# Design review: a minibinder against a DUF4102 domain-containing protein

The target is a DUF4102 domain-containing protein from Gammaproteobacteria.

Target sequence, possibly a single domain: MSGTYTLKADPLKHRDEDTGYRIGWKYKYKFERGALDGEMTYGEARKKAAELQAKEPEKVFFPEIIRE

Starting minibinder: SNIAKKDLLYYYDFIEEMASLRNDFRDILREKKAKGASLKELEDVGKEAISAMEKALKRFLAKVSPSSHAAFTRIKNMFVAQIPIIFRKILAEQ

Folding the sequences together gives this model.
């Protein structure tokens, strides 16, 4: 199980209840990226990103932490 | 290299973004080559990838301490240097 390396790097970024996330996006075949307005939990961002992914197949959507 | 402690999370975020841009470059280059893109078109993908890396650097430099700028710039330069290497490797593939 290779999770030791991953857990050391980023164990807390995967909890669904963590606040301070937005939905980031990028194009699959262009060098353009951005984010949608709104702050939500990681779990909410993950579910919304999956919904958007079905509607816009030319993009990738993902939870993105908001840093100040 | 010197990175202010408060900038460490930004530093790791930046490395992830650079790696993502490098991987996107590889994927886009392979797709365009498979579709018969010209050498000029393929070279332009490389220029666009480097431009995106430079834009990302500027965005992060606006957020971090000036004392950390050299470390972020060094990371960008390391990834930019990979672009021509990946380019030559992909062009040599069947």
């Amino acid at each position: 199980m290779s999770g030791t390396y991953t857990l050391k790097a980023d164990p807390l970024k995967h909890r669904d209840e963590d606040t301070g996330y937005r939905i980031g996006w990028k194009y699959k075949y262009k060098f353009e990226r951005g984010a949608l307005d709104g702050e939500m939990t990681y779990g909410e961002a993950r579910k919304k990103a999956a919904e958007l992914q079905a509607k816009e197949p030319e993009k990738v959507f993902f939870p993105e932490i908001i840093r100040e | 290299s010197n990175i202010a402690k408060k900038d460490l999370l930004y530093y790791y975020d930046f490395i992830e973004e650079m790696a993502s841009l490098r991987n996107d470059f590889r994927d886009i280059l392979r797709e365009k080559k498979a579709k018969g893109a010209s050498l000029k078109e393929l070279e332009d993908v490389g220029k666009e990838a480097i431009s995106a890396m430079e834009k990302a650097l500027k965005r992060f430099l606006a957020k971090v301490s000036p004392s950390s700028h050299a470390a972020f710039t060094r990371i960008k330069n390391m990834f930019v240097a990979q672009i021509p290497i990946i380019f030559r490797k992909i062009l040599a593939e069947q």

All structures and effects described here are a structural model's predictions, and none has been verified by measurement.

## Along the binder's first helix

The first mutant carries Ile28Val, in helix 1, where the binder's isoleucine rests against the target loop residues Tyr29, Lys30 and Phe31. Modelled with the target, it is seemingly a weaker binder than the starting design, which remains the incumbent, the best design so far. No reliable binding position emerges. Valine is one carbon shorter and probably leaves the fit against this loop incomplete.

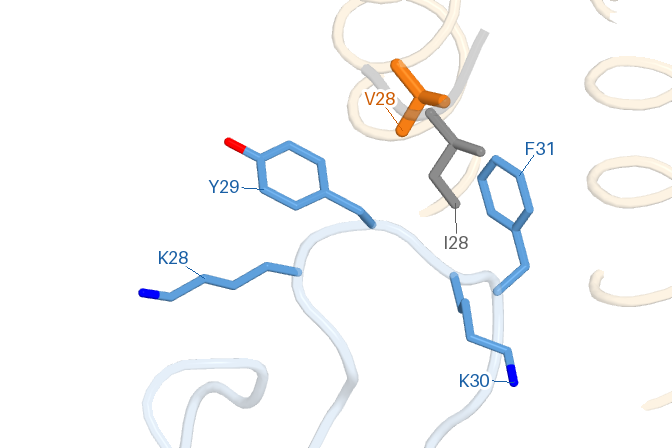
Ile28Val near target Lys28, Tyr29, Lys30 and Phe31, with the old side chain in gray, the new one in orange and target residues in blue. Each close-up shows one of several predicted models, with close polar atoms joined by dashes; the discussion ignores those that don't recur across predictions.

Glu16Gly removes a helix 1 side chain that has no consistent contact with the target. The change seems not to matter for predicted binding and is not kept. Glycine makes no lasting contact either, and although it tends to destabilize helices, no such cost is apparent here.

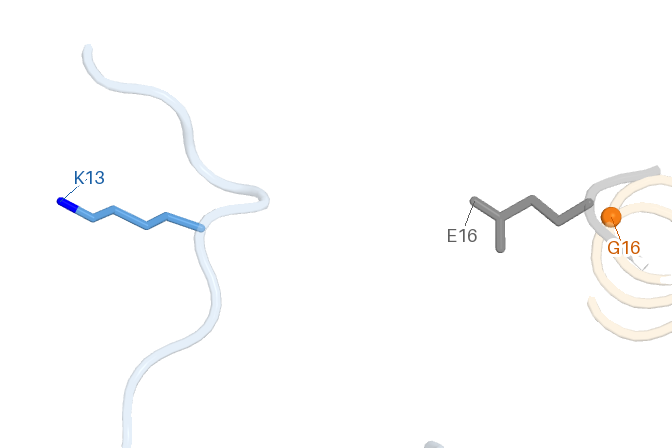
Glu16Gly, shown with target Lys13.

The next mutant combines Tyr10Asn, Glu17Asp and Glu48Val. In helix 1, Tyr10 lies against target Arg67 and hydrogen-bonds to the backbone of target Glu68, while Glu17 forms a salt bridge with target Arg33. In helix 2, Glu48 touches target Phe31. Together the changes are a predicted setback and are dropped. The complex becomes uncertain, perhaps because the shorter side chains miss their partners, but no single change can be blamed.

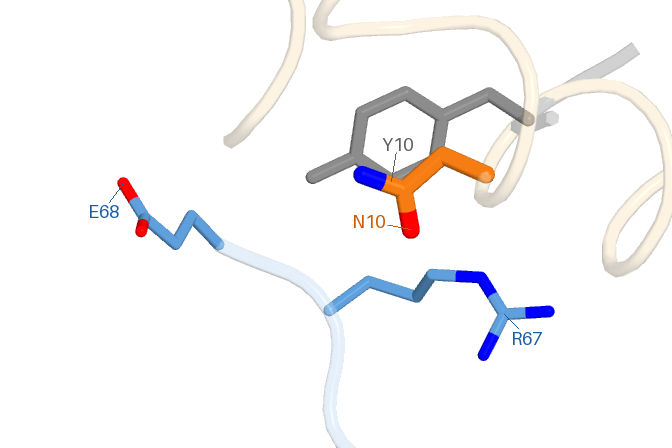
Tyr10Asn, shown with target Arg67 and Glu68.

Tyr10Arg replaces the same tyrosine beside target Arg67 and Glu68, this time alone. Carrying it, the binder is predicted to interact more strongly than the incumbent and takes its place. Arginine keeps the backbone hydrogen bond to Glu68 but loses the packing with Arg67. Its positive charge may suit the acidic Glu68, though no salt bridge appears and the contacts alone do not explain the gain.

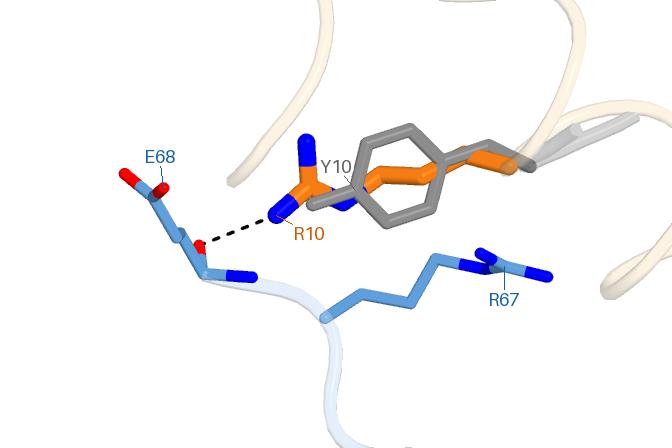
Tyr10Arg, shown with target Arg67 and Glu68.

## The target loop around Tyr29 and Phe31

Ala49Thr enlarges a helix 2 residue that sits directly against target Phe31. In the model, this mutant is a far weaker binder, so alanine stays. The binder can no longer be placed with confidence. Threonine's branched side chain probably crowds the space that the aromatic ring occupies, and it is also less suited to a helix.

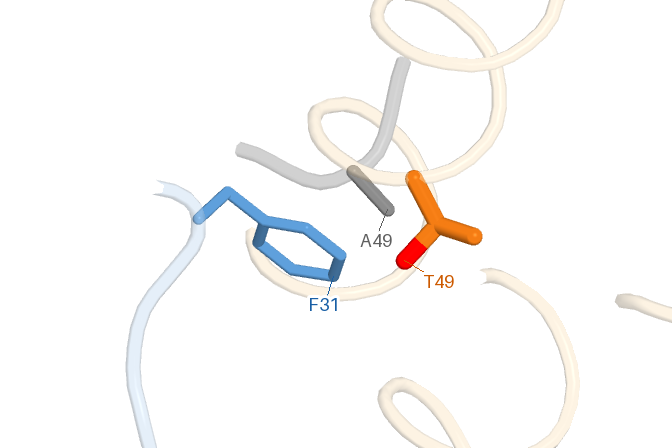
Ala49Thr, shown with target Phe31.

Glu31His alters a helix 1 residue that leans on target Tyr29. It appears to make little difference to computed binding, and the incumbent stands. Histidine still meets the tyrosine, and binder Ile28 regains a contact with target Lys30 seen in the starting design, without evident benefit.

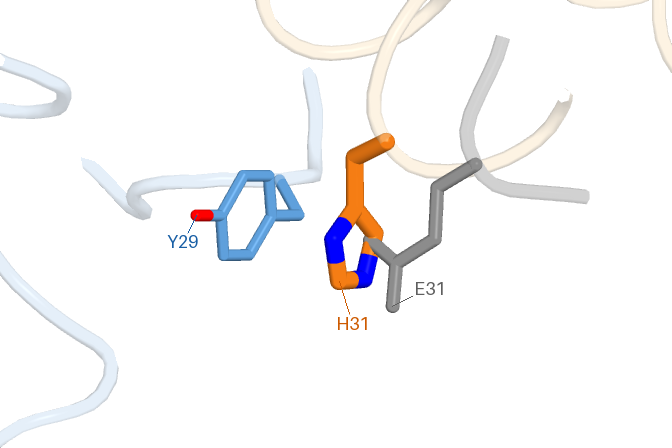
Glu31His, shown with target Tyr29.

Glu31Asn puts a shorter, uncharged side chain in place of that glutamate next to target Tyr29. Introduced into this binder, it is predicted to be neutral and is not adopted. Asparagine also touches Tyr29, and binder Ile28 again reaches target Lys30. The glutamate's charge therefore seems dispensable.

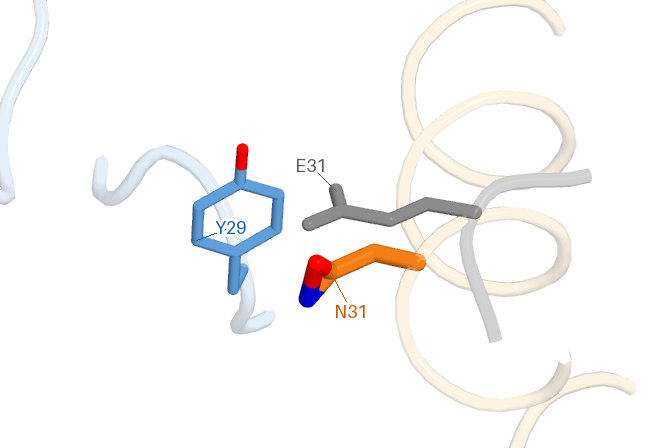
Glu31Asn, shown with target Tyr29.

## Target Arg67 and the aromatic loop

Leu9Tyr, Leu21Ala and Val45Phe come together. In helix 1, Leu9 rests on target Arg67 and Leu21 only grazes target Phe31, while Val45 in helix 2 lies against that ring. The modelled interaction is far weaker than the incumbent's, and all three are discarded. No dependable arrangement is found. A phenylalanine at position 45 could crowd Phe31, but its effect cannot be separated from the others.

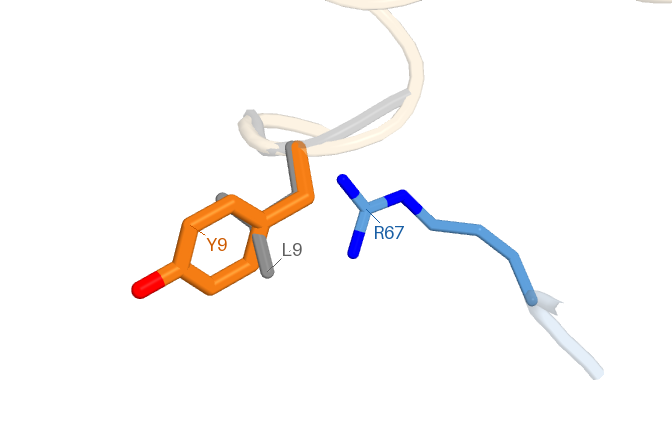
Leu9Tyr near target Arg67, with the mutant laid onto the earlier design's pose.

Another mutant joins Leu9Gly, Ser20Ile and Ala49Gly. Leu9 contacts target Arg67, Ser20 in helix 1 hydrogen-bonds to target Lys26, and Ala49 meets target Phe31. Modelled in complex, it is seemingly a much weaker binder and is set aside. Its placement is unresolved. The glycines remove packing surface and may loosen both helices, and isoleucine cannot make serine's side-chain hydrogen bond, so any of the three could contribute.

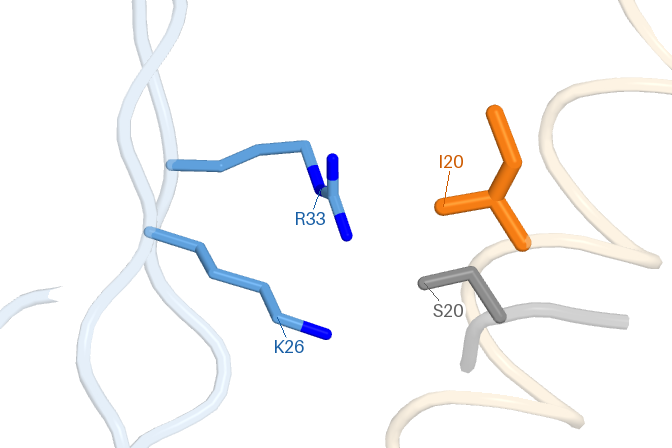
Ser20Ile, shown with target Lys26 and Arg33.

Asp13Thr replaces the helix 1 aspartate that forms a salt bridge with target Arg67. This seems to hurt predicted binding severely, and aspartate is retained. The model settles on no convincing complex. Threonine is similar in size but uncharged and branched, which suggests that the charge pair is an important anchor.

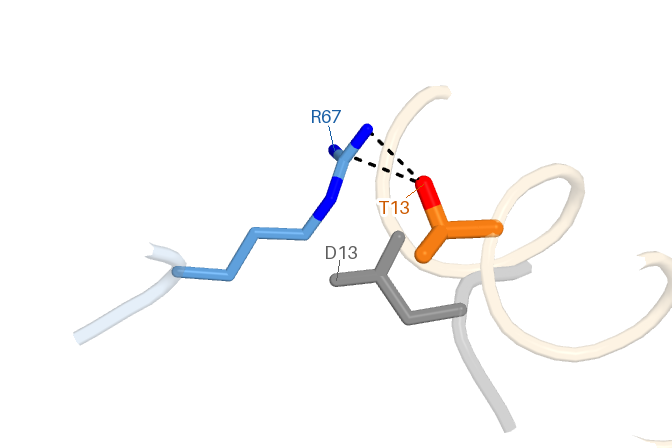
Asp13Thr, shown with target Arg67.

Phe25Trp enlarges the helix 1 ring that contacts target Phe31. In this binder the change is a setback for computed binding and is not kept. Tryptophan still lies against Phe31, so no lost contact explains the result. The larger ring may simply fit less comfortably among its neighbours.

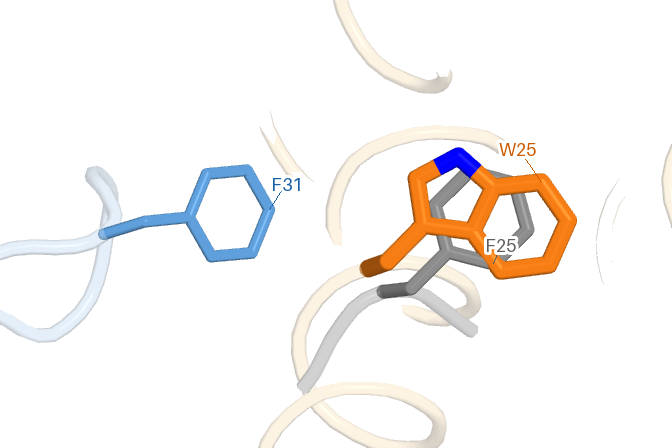
Phe25Trp, shown with target Phe31.

Glu31Tyr swaps the glutamate beside target Tyr29 for a large aromatic residue. The predicted interaction roughly matches that of the incumbent, which stays. The new ring touches Tyr29, and binder Ile28 once more picks up target Lys30. With glutamate, histidine, asparagine and tyrosine faring alike, binder position 31 appears tolerant.

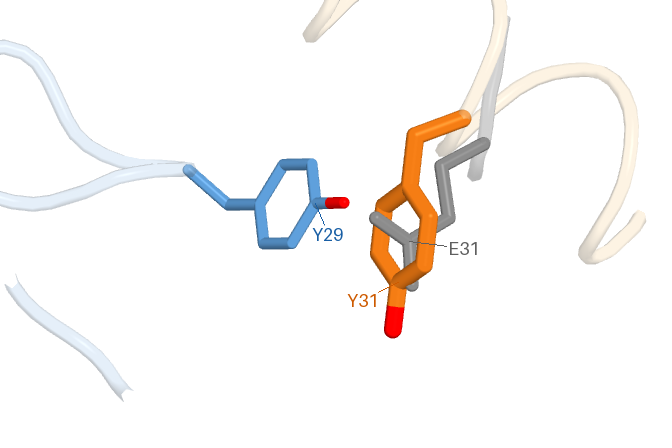
Glu31Tyr, shown with target Tyr29.

## Target Lys26, Arg33 and the loop between them

Asp24Thr removes the helix 1 carboxylate that forms a salt bridge with Lys26, on a target strand. As modelled, the mutant is seemingly a stronger binder, and it becomes the incumbent. The binder shifts: Thr24 now meets target Phe31, binder Asp27 reaches target Tyr29, and binder Arg10 loses its hydrogen bond to target Glu68. Extra packing around the aromatic loop, plausibly helped by threonine's methyl group, seems to outweigh the lost polar contacts.

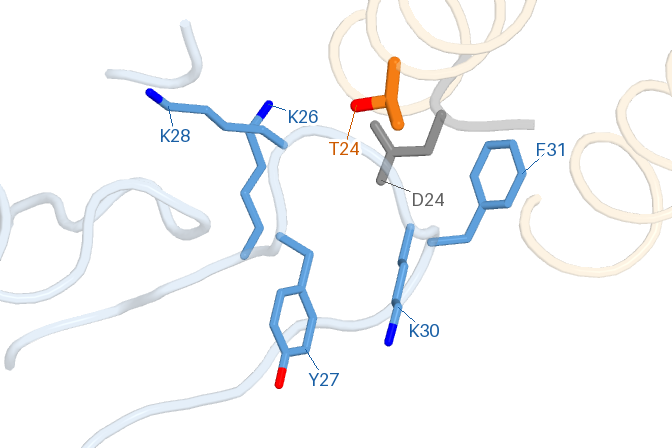
Asp24Thr, shown with target Lys26, Tyr27, Lys28, Lys30 and Phe31.

Ser20Asp adds a negative charge where serine hydrogen-bonds to target Lys26. It seems not to matter for modelled binding, so serine stays. Aspartate does form a salt bridge with Lys26, but an exposed charge pair competes with water and may be worth little more than the bond it replaces.

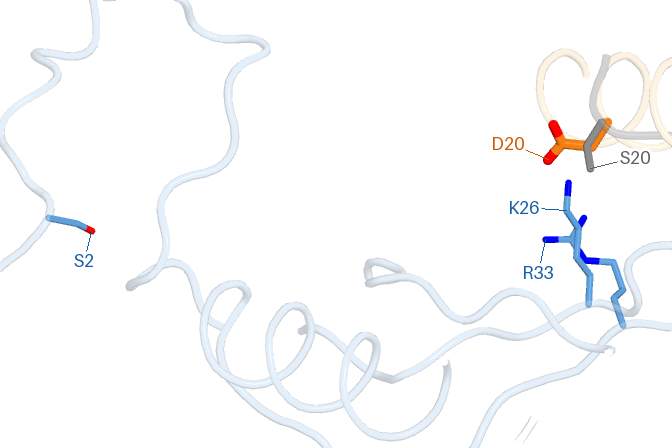
Ser20Asp, shown with target Ser2, Lys26 and Arg33.

The next mutant carries the reversal Thr24Asp with Glu48Gln and Ile83Val. Thr24 and Glu48 both touch target Phe31, whereas Ile83 in helix 3 has no regular target contact. The set is a large predicted setback and is rejected. Asp24 trades Phe31 for its old salt bridge to target Lys26, binder Asp27 leaves target Tyr29, and Gln48 stays against Phe31. Undoing the threonine probably explains part of the loss, and the other changes may add to it.

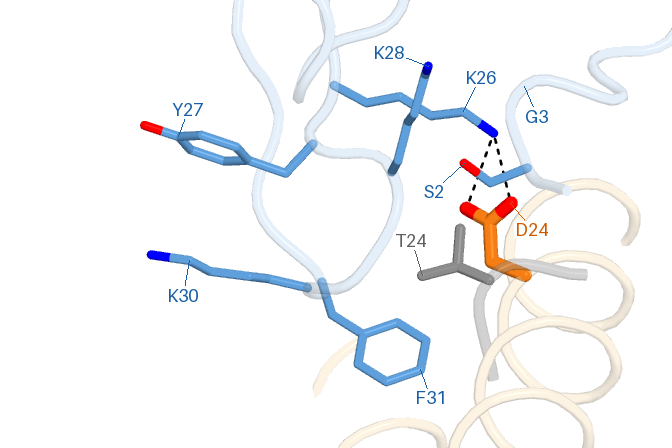
Thr24Asp, shown with target Ser2, Gly3, Lys26, Tyr27, Lys28, Lys30 and Phe31.

Asp13Thr, Glu17Ala and Ala52Ser are tried together. Asp13 and Glu17 lie against target Arg67 and Arg33 respectively, each in a salt bridge, and Ala52 in helix 2 touches target Phe31. The binder's computed interaction is far weaker than the incumbent's, and nothing is carried forward. Its position on the target is unclear. Asp13Thr was very damaging alone and could suffice here, so little can be inferred about the other two.

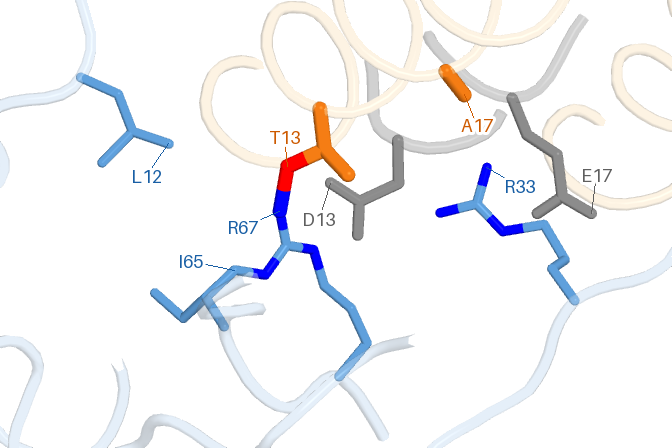
Asp13Thr and Glu17Ala, shown with target Leu12, Arg33, Ile65 and Arg67.

Glu17Leu, Ser20Asp and Asp27Met all fall in helix 1, where Glu17 pairs with target Arg33, Ser20 hydrogen-bonds to target Lys26 and Asp27 touches target Tyr29. In the modelled complex this mutant is seemingly a stronger binder, and all three changes pass into the incumbent. Leu17 lies along Arg33, Asp20 forms salt bridges with both Lys26 and Arg33, and Met27 rests on Tyr29. Binder Arg10 also recovers its hydrogen bond to target Glu68.

Since Ser20Asp alone was neutral, the gain seems to need at least one of its companions. Asp20 may take over the pairing with Arg33 while leucine and methionine supply nonpolar surface, but their shares are unknown.

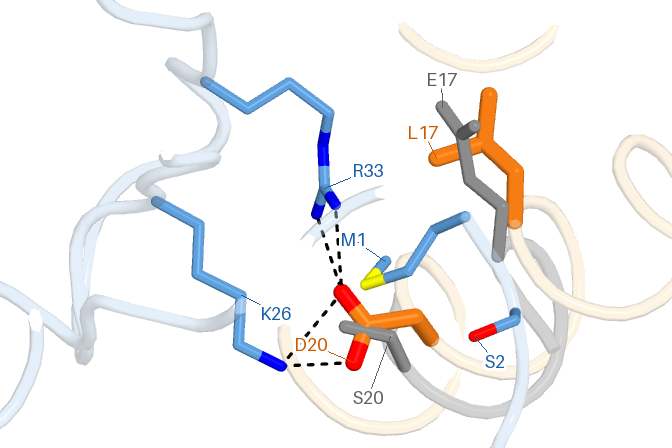
Ser20Asp and Glu17Leu, shown with target Met1, Ser2, Lys26 and Arg33.

Met27Trp puts a bulky ring where methionine rests on target Tyr29. The change seems to hurt predicted binding, and methionine stays. Tryptophan only brushes target Lys28 and Tyr29. Elsewhere, binder Leu17 loses target Arg33, while binder Thr24 gains a hydrogen bond to it and binder Leu21 meets target Phe31. The rigid ring probably fits the loop less well and disturbs the neighbouring contacts.

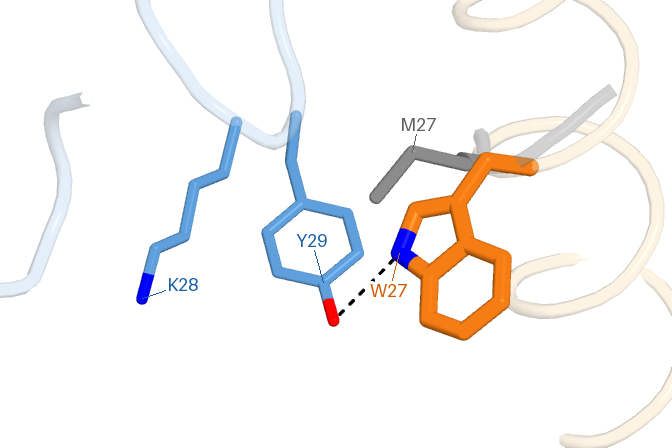
Met27Trp, shown with target Lys28 and Tyr29.

## The whole interface

The best design carries Tyr10Arg, Glu17Leu, Ser20Asp, Asp24Thr and Asp27Met. It is predicted to bind far better than the starting design, with a confidently modelled interface.

Its sequence: SNIAKKDLLRYYDFIELMADLRNTFRMILREKKAKGASLKELEDVGKEAISAMEKALKRFLAKVSPSSHAAFTRIKNMFVAQIPIIFRKILAEQ

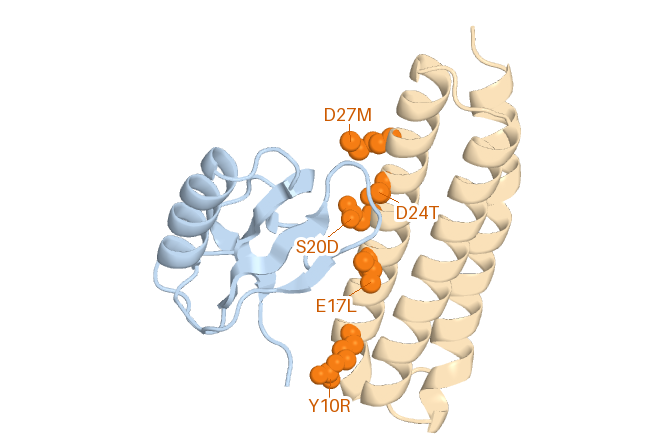
The whole final complex, with the target in pale blue, the binder in pale orange and side chains that differ from the start as orange spheres.

The predictions favor a close-fitting, largely nonpolar pocket for target Phe31, built from binder Thr24, Phe25 and Ile28 in helix 1 and Val45, Glu48, Ala49 and Ala52 in helix 2. Position 49 seems to need a small side chain, and position 24 does better with threonine than with a salt-bridging aspartate. Beside the pocket, target Tyr29 is met by binder Ile28, a flexible Met27 and position 31, which accepts varied side chains.

Along helix 1, they favor well-placed acids supported by nonpolar neighbours. Binder Asp13 pairs with target Arg67, with Leu9 alongside, and binder Arg10 reaches the backbone of target Glu68. Binder Asp20 spans target Lys26 and Arg33, with binder Leu17 and Leu21 against Arg33, an arrangement supported only as a combination.

They argue against replacing Asp13 with an uncharged residue, shortening Ile28, enlarging Ala49 or placing tryptophan at binder position 25 or 27.